The target is an ANTAR domain-containing protein from Mycobacteriales.

Target sequence: MIVVSDRLLDDTGTVTGTAGYYIDVTDTFAEHRREVIADALPEVFEDRAVIEQLKGILMYVYRISADRAFDVLRWRSQETNTKLRDLAARIVTELDTLPPGPPASRSQFDHLLLTAHERIPRHTDRHTRPA

Starting minibinder: SLPKSYTISVLVDKNGNLEASIADDNGNPPGLEISENNILVEATVTKDGEIELSEPEYGKNMDEDIYEEEADMAAKLAQKVAEKLLASEQQ

A model of the two together, with the target as the first chain:
């Protein structure tokens, strides 16, 4: 830990007081390590993102939990000897080749999408603001 | 060569949540500890500038056949962190 004292200056450059603060050199090294980790994370999450997208689709289509959706993906990955990420990416790319679902199902989802905000509890976030 | 070696430890749970730590050759800060509900992967950046990646260690509740993708995520993070450390230390 390093203690540093500094001069407080007014708009004319005149010293008006003294401020003390400290610099924790352990925090400096920890910050570098966090930056290295943070720089690496996006590359890892790119592969995961498409898997999560497909899990959500499977949850809706089959009315199953996220864990069950992942089980389906893992089953297909193992059965085809294909990396799960590659399989998920291909399925997501080809979704628009499927016939459209029944109109009633789309209308029901549209209603959910357009009204869900009305059902969020009005509990103001204790650690966030609206904007 | 590098002045120090580093050990990267990475944990991942069944939902893909990642946690990582970098320890110096004195063990500071201590590496991450595996639990029954996560997977641990470690990488070492040696003084010779080589990266050595461990096999995943699966916690008791982490079936290896089920959570291979999560283990792969942890291994990728450990490798990428090691590569970035090596690049930054050789500058």
């Amino acid at each position: 830990m390093i203690v540093v004292s500094d001069r407080l200056l007014d708009d004319t450059g005149t010293v008006t007081g003294t401020a003390g603060y400290y610099i924790d050199v352990t925090d400096t090294f920890a910050e570098h390590r966090r930056e290295v980790i943070a720089d690496a994370l996006p590359e890892v999450f790119e592969d995961r993102a498409v898997i999560e997208q497909l899990k959500g689709i499977l949850m809706y289509v089959y009315r199953i939990s996220a864990d069950r959706a992942f089980d389906v993906l893992r089953w297909r990955s193992q059965e085809t000897n294909t990396k799960l990420r590659d399989l998920a990416a291909r399925i997501v790319t080809e979704l628009d080749t499927l016939p459209p679902g029944p109109p009633a199902s789309r209308s029901q989802f549209d209603h959910l999408l357009l009204t869900a905000h009305e059902r969020i509890p009005r509990h103001t976030d204790r650690h966030t603001r609206p904007a | 060569s590098l002045p120090k070696s580093y050990t990267i430890s990475v944990l991942v749970d069944k939902n893909g949540n990642l946690e990582a730590s970098i320890a110096d050759d004195n063990g500071n800060p201590p590496g991450l500890e595996i639990s029954e509900n996560n997977i641990l992967v470690e990488a070492t950046v040696t003084k010779d500038g080589e990266i050595e990646l461990s096999e995943p260690e699966y916690g008791k509740n982490m079936d290896e056949d089920i959570y291979e993708e999560e283990a792969d995520m942890a291994a990728k993070l450990a490798q990428k962190v090691a590569e970035k450390l090596l690049a930054s230390e050789q500058q």

Every structure here is predicted, and every verdict on binding is computed from those structures rather than measured.

The first variant changes the binder's helix residue Met73 to Tyr, and is expected to enhance affinity. Methionine lies against the target's Val44, Phe45 and Arg48, while tyrosine keeps only Val44 and Arg48. The benefit may come from elsewhere, since the binder's Lys14 and Glu69 find new hydrogen bonds, although Ile22 loses one. This becomes the parent sequence.

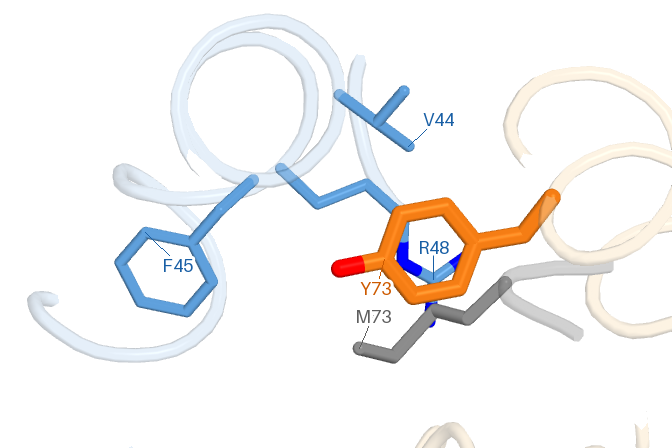
Met73 to Tyr, with the old side chain in gray, the new one in orange, and the target's Val44, Phe45 and Arg48 in blue. In every panel, a dashed line is a polar contact in that particular model; the discussion ignores those that don't recur across predictions.

Ala20 to Ser, in a strand, together with Pro29 to Glu, in a loop, underperforms in silico. Glu29 gains a salt bridge to the target's Arg33, but Ser20 puts a polar group against its nonpolar Ile37, and the binder's Lys14 loses its hydrogen bond. The losses may outweigh the new charge pair, and neither edit is kept.

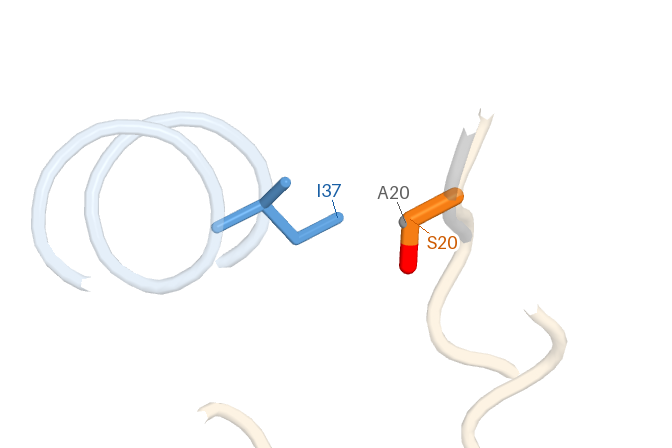
Ala20 to Ser beside the target's Ile37, with the old binder laid onto the new pose.

With Ile66 to His, Asp72 to Trp and Leu85 to Met, the design is more likely to bind, by the model. Asp72 had no steady partner, whereas tryptophan rests on the target's Ile51, Phe70 and Leu84, a hydrophobic patch well suited to a broad ring. Met85 adds the target's Arg33 to leucine's contact with Val36, while His66 gives up isoleucine's contacts with Arg74 and Gln78. The pose also shifts, so no single edit can take the credit. All three carry forward.

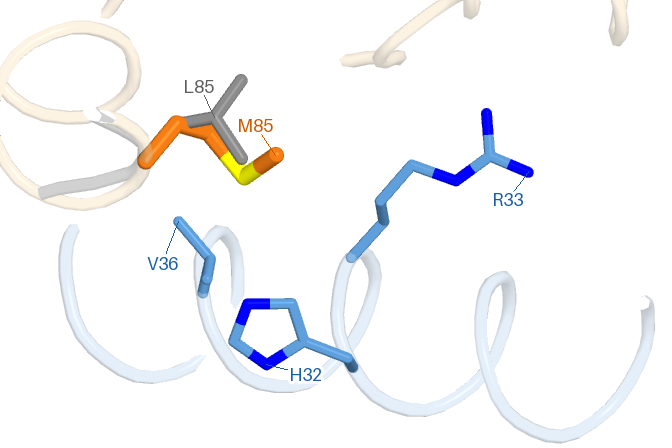
Leu85 to Met near the target's His32, Arg33 and Val36, with the old binder laid onto the new pose.

Trp72 to Phe leaves predicted affinity about level. The smaller ring loses the target's Ile51 but still covers Phe70 and Leu84, which may be the part of the patch that matters most. The parent sequence keeps tryptophan.

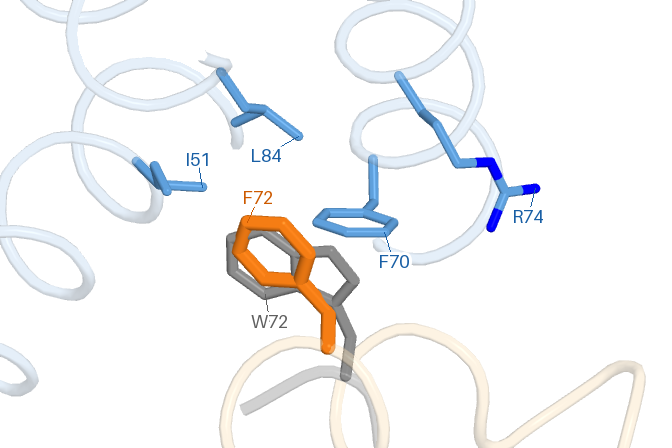
Trp72 to Phe among the target's Ile51, Phe70, Arg74 and Leu84.

Combining Tyr6 to Phe, Ala23 to Leu and Met85 to Tyr makes little difference in silico. The two strand positions end up without steady contacts, and Tyr6 loses its hold on the target's Phe29. On the helix, Tyr85 adds the target's His32 to Arg33 and Val36. These changes may be minor or may cancel, and none is adopted.

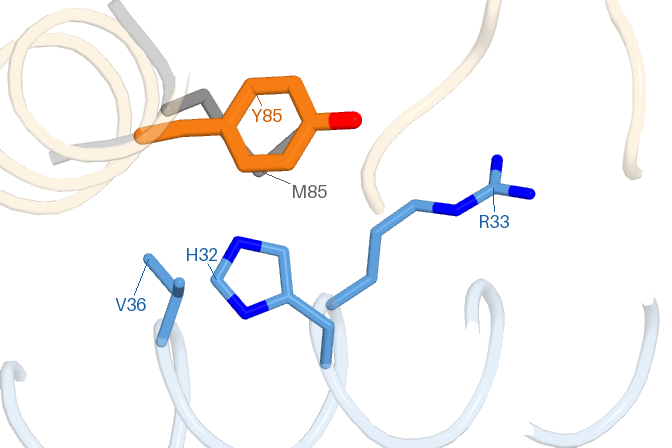
Met85 to Tyr beside the target's His32, Arg33 and Val36.

Ala20 to Ser and Pro29 to Glu, now made on the current parent sequence, are expected to leave affinity much as it is. Ser20 still meets the target's Ile37, but Glu29 only grazes Ala30 and Arg33. The pair is again left out, though its earlier cost seems to have depended on the surrounding design.

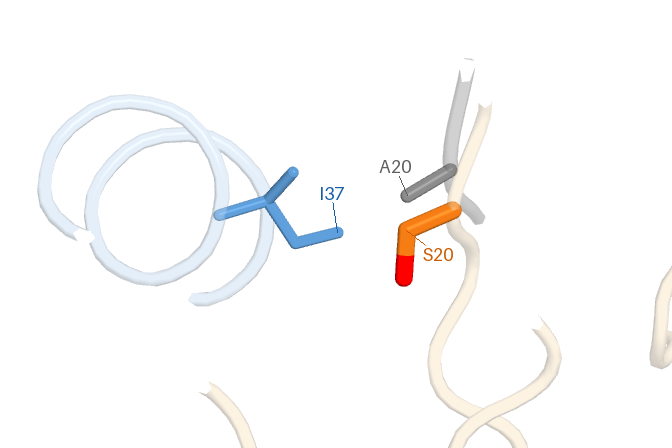
Ala20 to Ser against the target's Ile37.

A variant carrying Ala20 to Ile, Ile22 to Tyr and Leu77 to Tyr is expected to be a far weaker binder. All three enlarge side chains facing the target's stretch from Arg33 to Val44. Ile20 and Tyr77 keep the same partners, but Tyr22 loses Ile37 and the backbone hydrogen bond to Arg33. The binder's Asn28 also lets go of Arg33, and its Leu18 leaves Leu41. Crowding plausibly pries this region apart, and the edits are discarded.

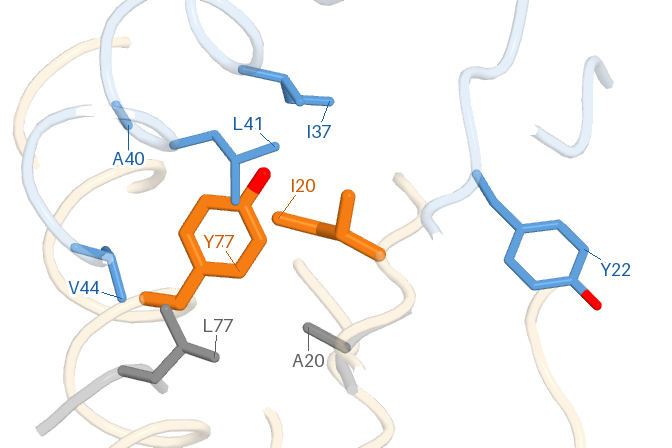
Leu77 to Tyr and Ala20 to Ile, with target residues including Ile37, Ala40, Leu41 and Val44.

His66 to Ala with Glu69 to Asp is far less likely to bind, by the model. Either residue at 66 only brushes the target's Asp67. The shorter Asp69 no longer packs along the target's Lys55, yet keeps the salt bridge to it and the contact with Phe70. Such modest changes do not explain so large a drop. The parent sequence stands.

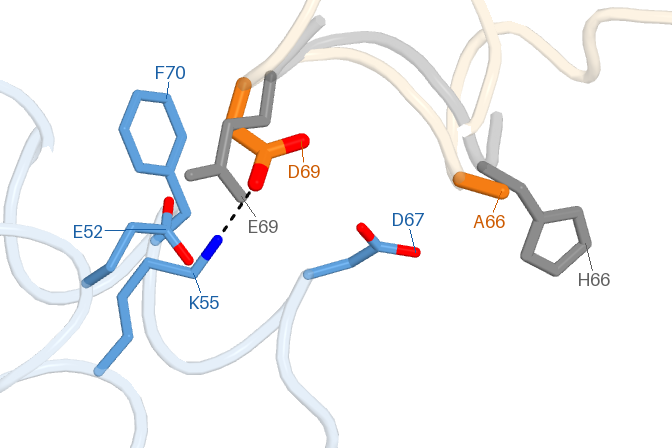
Glu69 to Asp and His66 to Ala near the target's Glu52, Lys55, Asp67 and Phe70.

Trp72 to Tyr plus Met85 to Asn performs about as well as the parent sequence in silico. Like phenylalanine, tyrosine covers the target's Phe70 and Leu84 without Ile51. Asn85 trades packing on the target's Arg33 and Val36 for a hydrogen bond to His32, suggesting that this site accepts polar residues too. Neither edit is taken up.

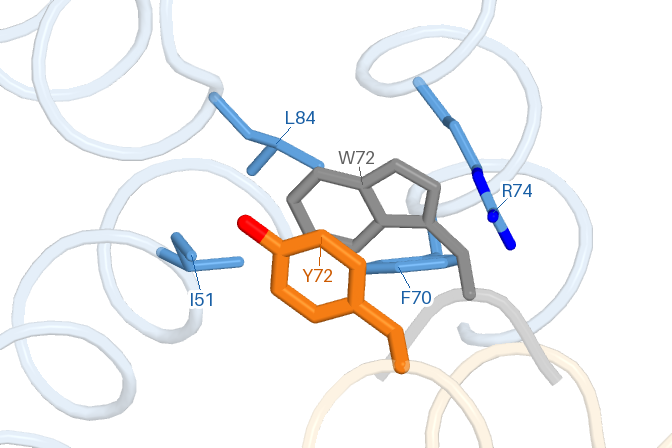
Trp72 to Tyr among the target's Ile51, Phe70, Arg74 and Leu84.

Tyr73 to Met and Lys76 to Ser are together expected to enhance affinity. In the parent sequence, Tyr73 now lies on the target's Arg48 and Ile51, and Lys76 has no steady contact. The restored methionine exchanges Ile51 for Phe45, and the small serine settles against Val44. The binder's Leu18 also reaches Phe45, and its Glu69 pairs with Arg48. Since tyrosine helped earlier, the preference at 73 may depend on its neighbors, or Ser76 may supply the gain. Both edits enter the parent sequence.

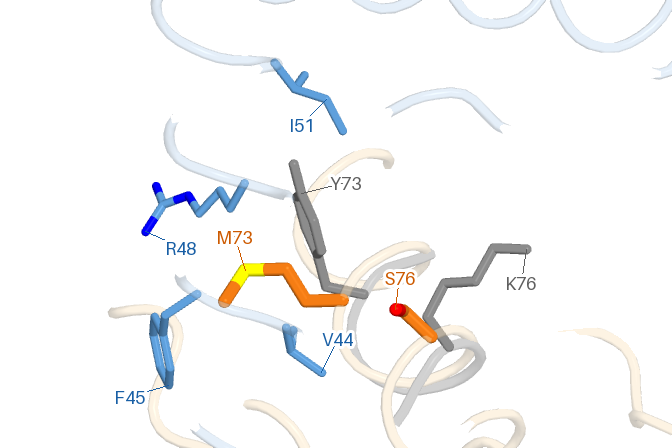
Tyr73 to Met and Lys76 to Ser beside the target's Val44, Phe45, Arg48 and Ile51.

The pairing of Ile22 to Lys with Glu68 to Pro is expected to reduce affinity. Lys22 brings a positive charge to the target's Arg33 and, like Tyr22, loses both Ile37 and the backbone hydrogen bond. Pro68 gives up a salt bridge to the target's Arg74, although the binder's Glu64 takes over that role. The strand edit therefore looks the likelier cause, but both are dropped.

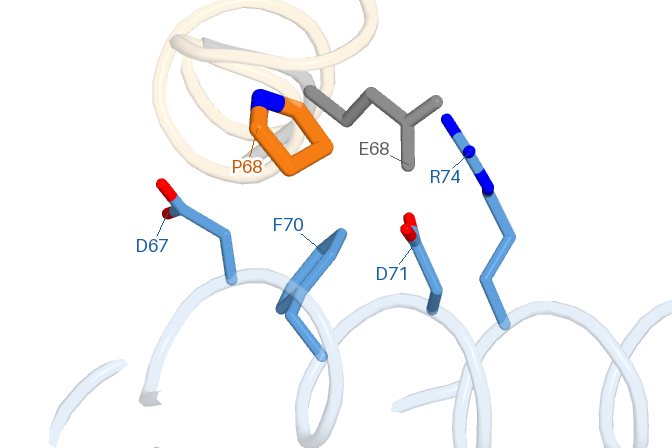
Glu68 to Pro near the target's Asp67, Phe70, Asp71 and Arg74, with the old binder laid onto the new pose.

By the model, Met85 to Ile is about as likely to bind as the parent sequence. Isoleucine loses the target's Arg33 and only skims Val36, so close packing here appears dispensable. Methionine stays.

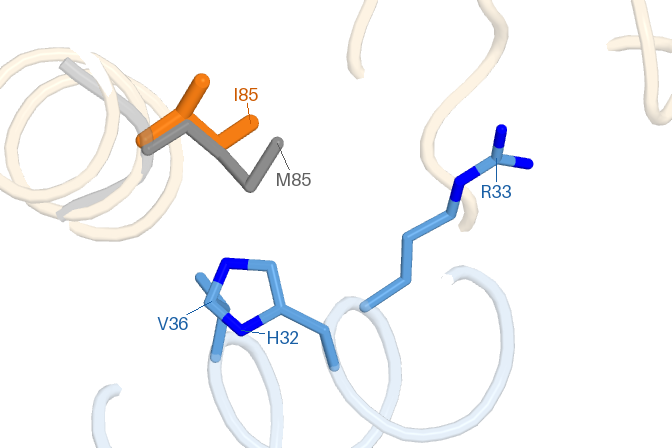
Met85 to Ile beside the target's His32, Arg33 and Val36.

Changing Glu69 to Asp, Trp72 to Asp and Met73 to Phe is expected to reduce affinity sharply. Asp69 loses the salt bridges to the target's Arg48 and Lys55, and Asp72 abandons all of tryptophan's contacts, including the hydrophobic patch. Phe73 retains methionine's partners and adds Val44, but the binder's Leu18 comes away from Leu41 and Phe45. Losing charge pairing and nonpolar contact at once probably accounts for much of the fall. The variant is set aside.

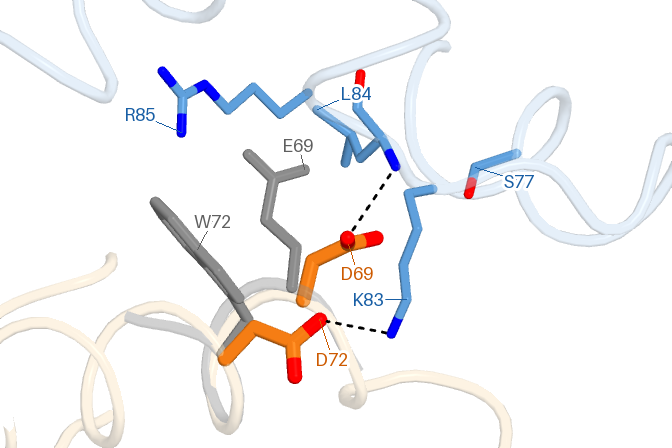
Glu69 to Asp and Trp72 to Asp with the target's Ser77, Lys83, Leu84 and Arg85, the old binder laid onto the new pose.

On its own, Glu69 to Trp yields what is expected to be a weaker binder. The ring lies against the target's Arg48, Ile51, Glu52 and Phe70 and hydrogen bonds to Glu52, but it cannot replace the salt bridges to Arg48 and Lys55. The binder's Trp72 and Met73 lose contacts too. Alongside the aspartate variants, this suggests that the site needs both glutamate's charge and its reach, and Glu69 remains.

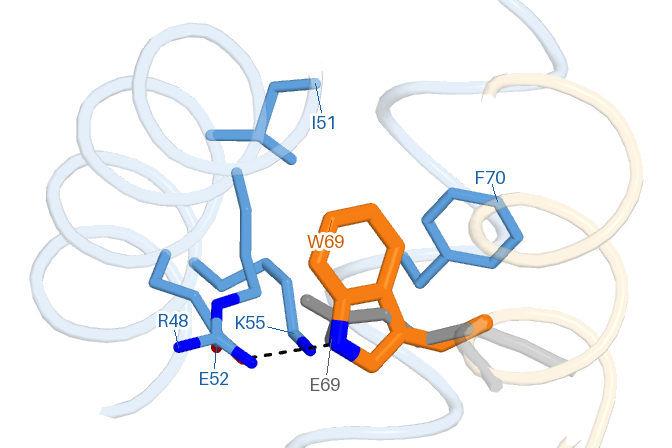
Glu69 to Trp among the target's Arg48, Ile51, Glu52, Lys55 and Phe70.

Predicted affinity holds steady with Pro29 to Asp. Proline hardly meets the target's Arg33, while aspartate forms a salt bridge with it, and the binder's Met85 slips off that arginine. As in the Glu29 variants, an acid in this loop brings no net gain, perhaps because water competes for the charges. Proline is retained.

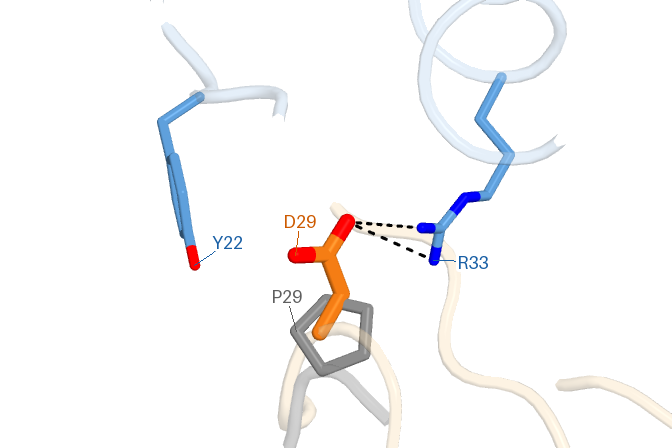
Pro29 to Asp near the target's Tyr22 and Arg33, with the old binder laid onto the new pose.

Glu68 to Arg neither outperforms nor underperforms in silico. Glutamate pairs with the target's Arg74 while sitting near the like-charged Asp71, and arginine reverses that arrangement. Both touch Phe70, so each seems to balance an attraction against a repulsion. The parent sequence is unchanged.

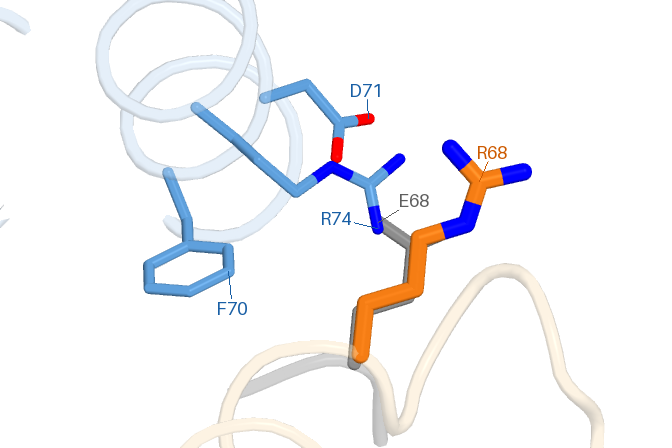
Glu68 to Arg beside the target's Phe70, Asp71 and Arg74.

The best design overall is the variant that introduced Tyr73 to Met and Lys76 to Ser. It differs from the start by Ile66 to His, Asp72 to Trp, Lys76 to Ser and Leu85 to Met. Its interface is confidently predicted, and it is expected to be a far stronger binder than the starting design.

Final sequence: SLPKSYTISVLVDKNGNLEASIADDNGNPPGLEISENNILVEATVTKDGEIELSEPEYGKNMDEDHYEEEAWMAASLAQKVAEKMLASEQQ

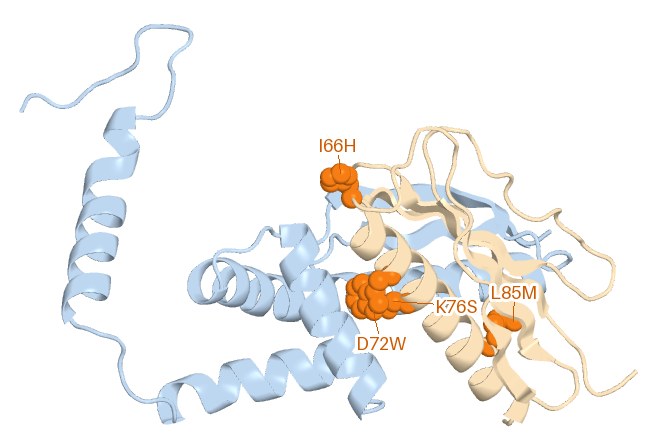
The final complex, with the target in pale blue, the binder in pale orange, and side chains that differ from the start as orange spheres.

For this target, the predictions favor an aromatic ring at binder position 72, covering the target's Phe70 and Leu84, with Trp, Phe and Tyr all serving. They favor glutamate at 69, reaching the target's Arg48 and Lys55, and the combination of Met73 and Ser76 against its Val44, Phe45 and Arg48. The binder's Leu18, Ala20, Ile22, Leu77 and Val81 provide nonpolar packing along the target's Ile37 to Phe45, with Ile22 and Asn28 making backbone hydrogen bonds to Arg33. The binder's Lys80 and Lys84 complement the target's acidic Glu43, though neither was edited.

Binder positions 29 and 85 look permissive, and 68 accepts either charge. The predictions disfavor shortening or neutralizing Glu69, and variants that put aspartate back at 72, replace Ile22, or add bulk at 20, 22 and 77 together. Apart from the loss of Glu69's charge, those warnings rest on edits made in combination.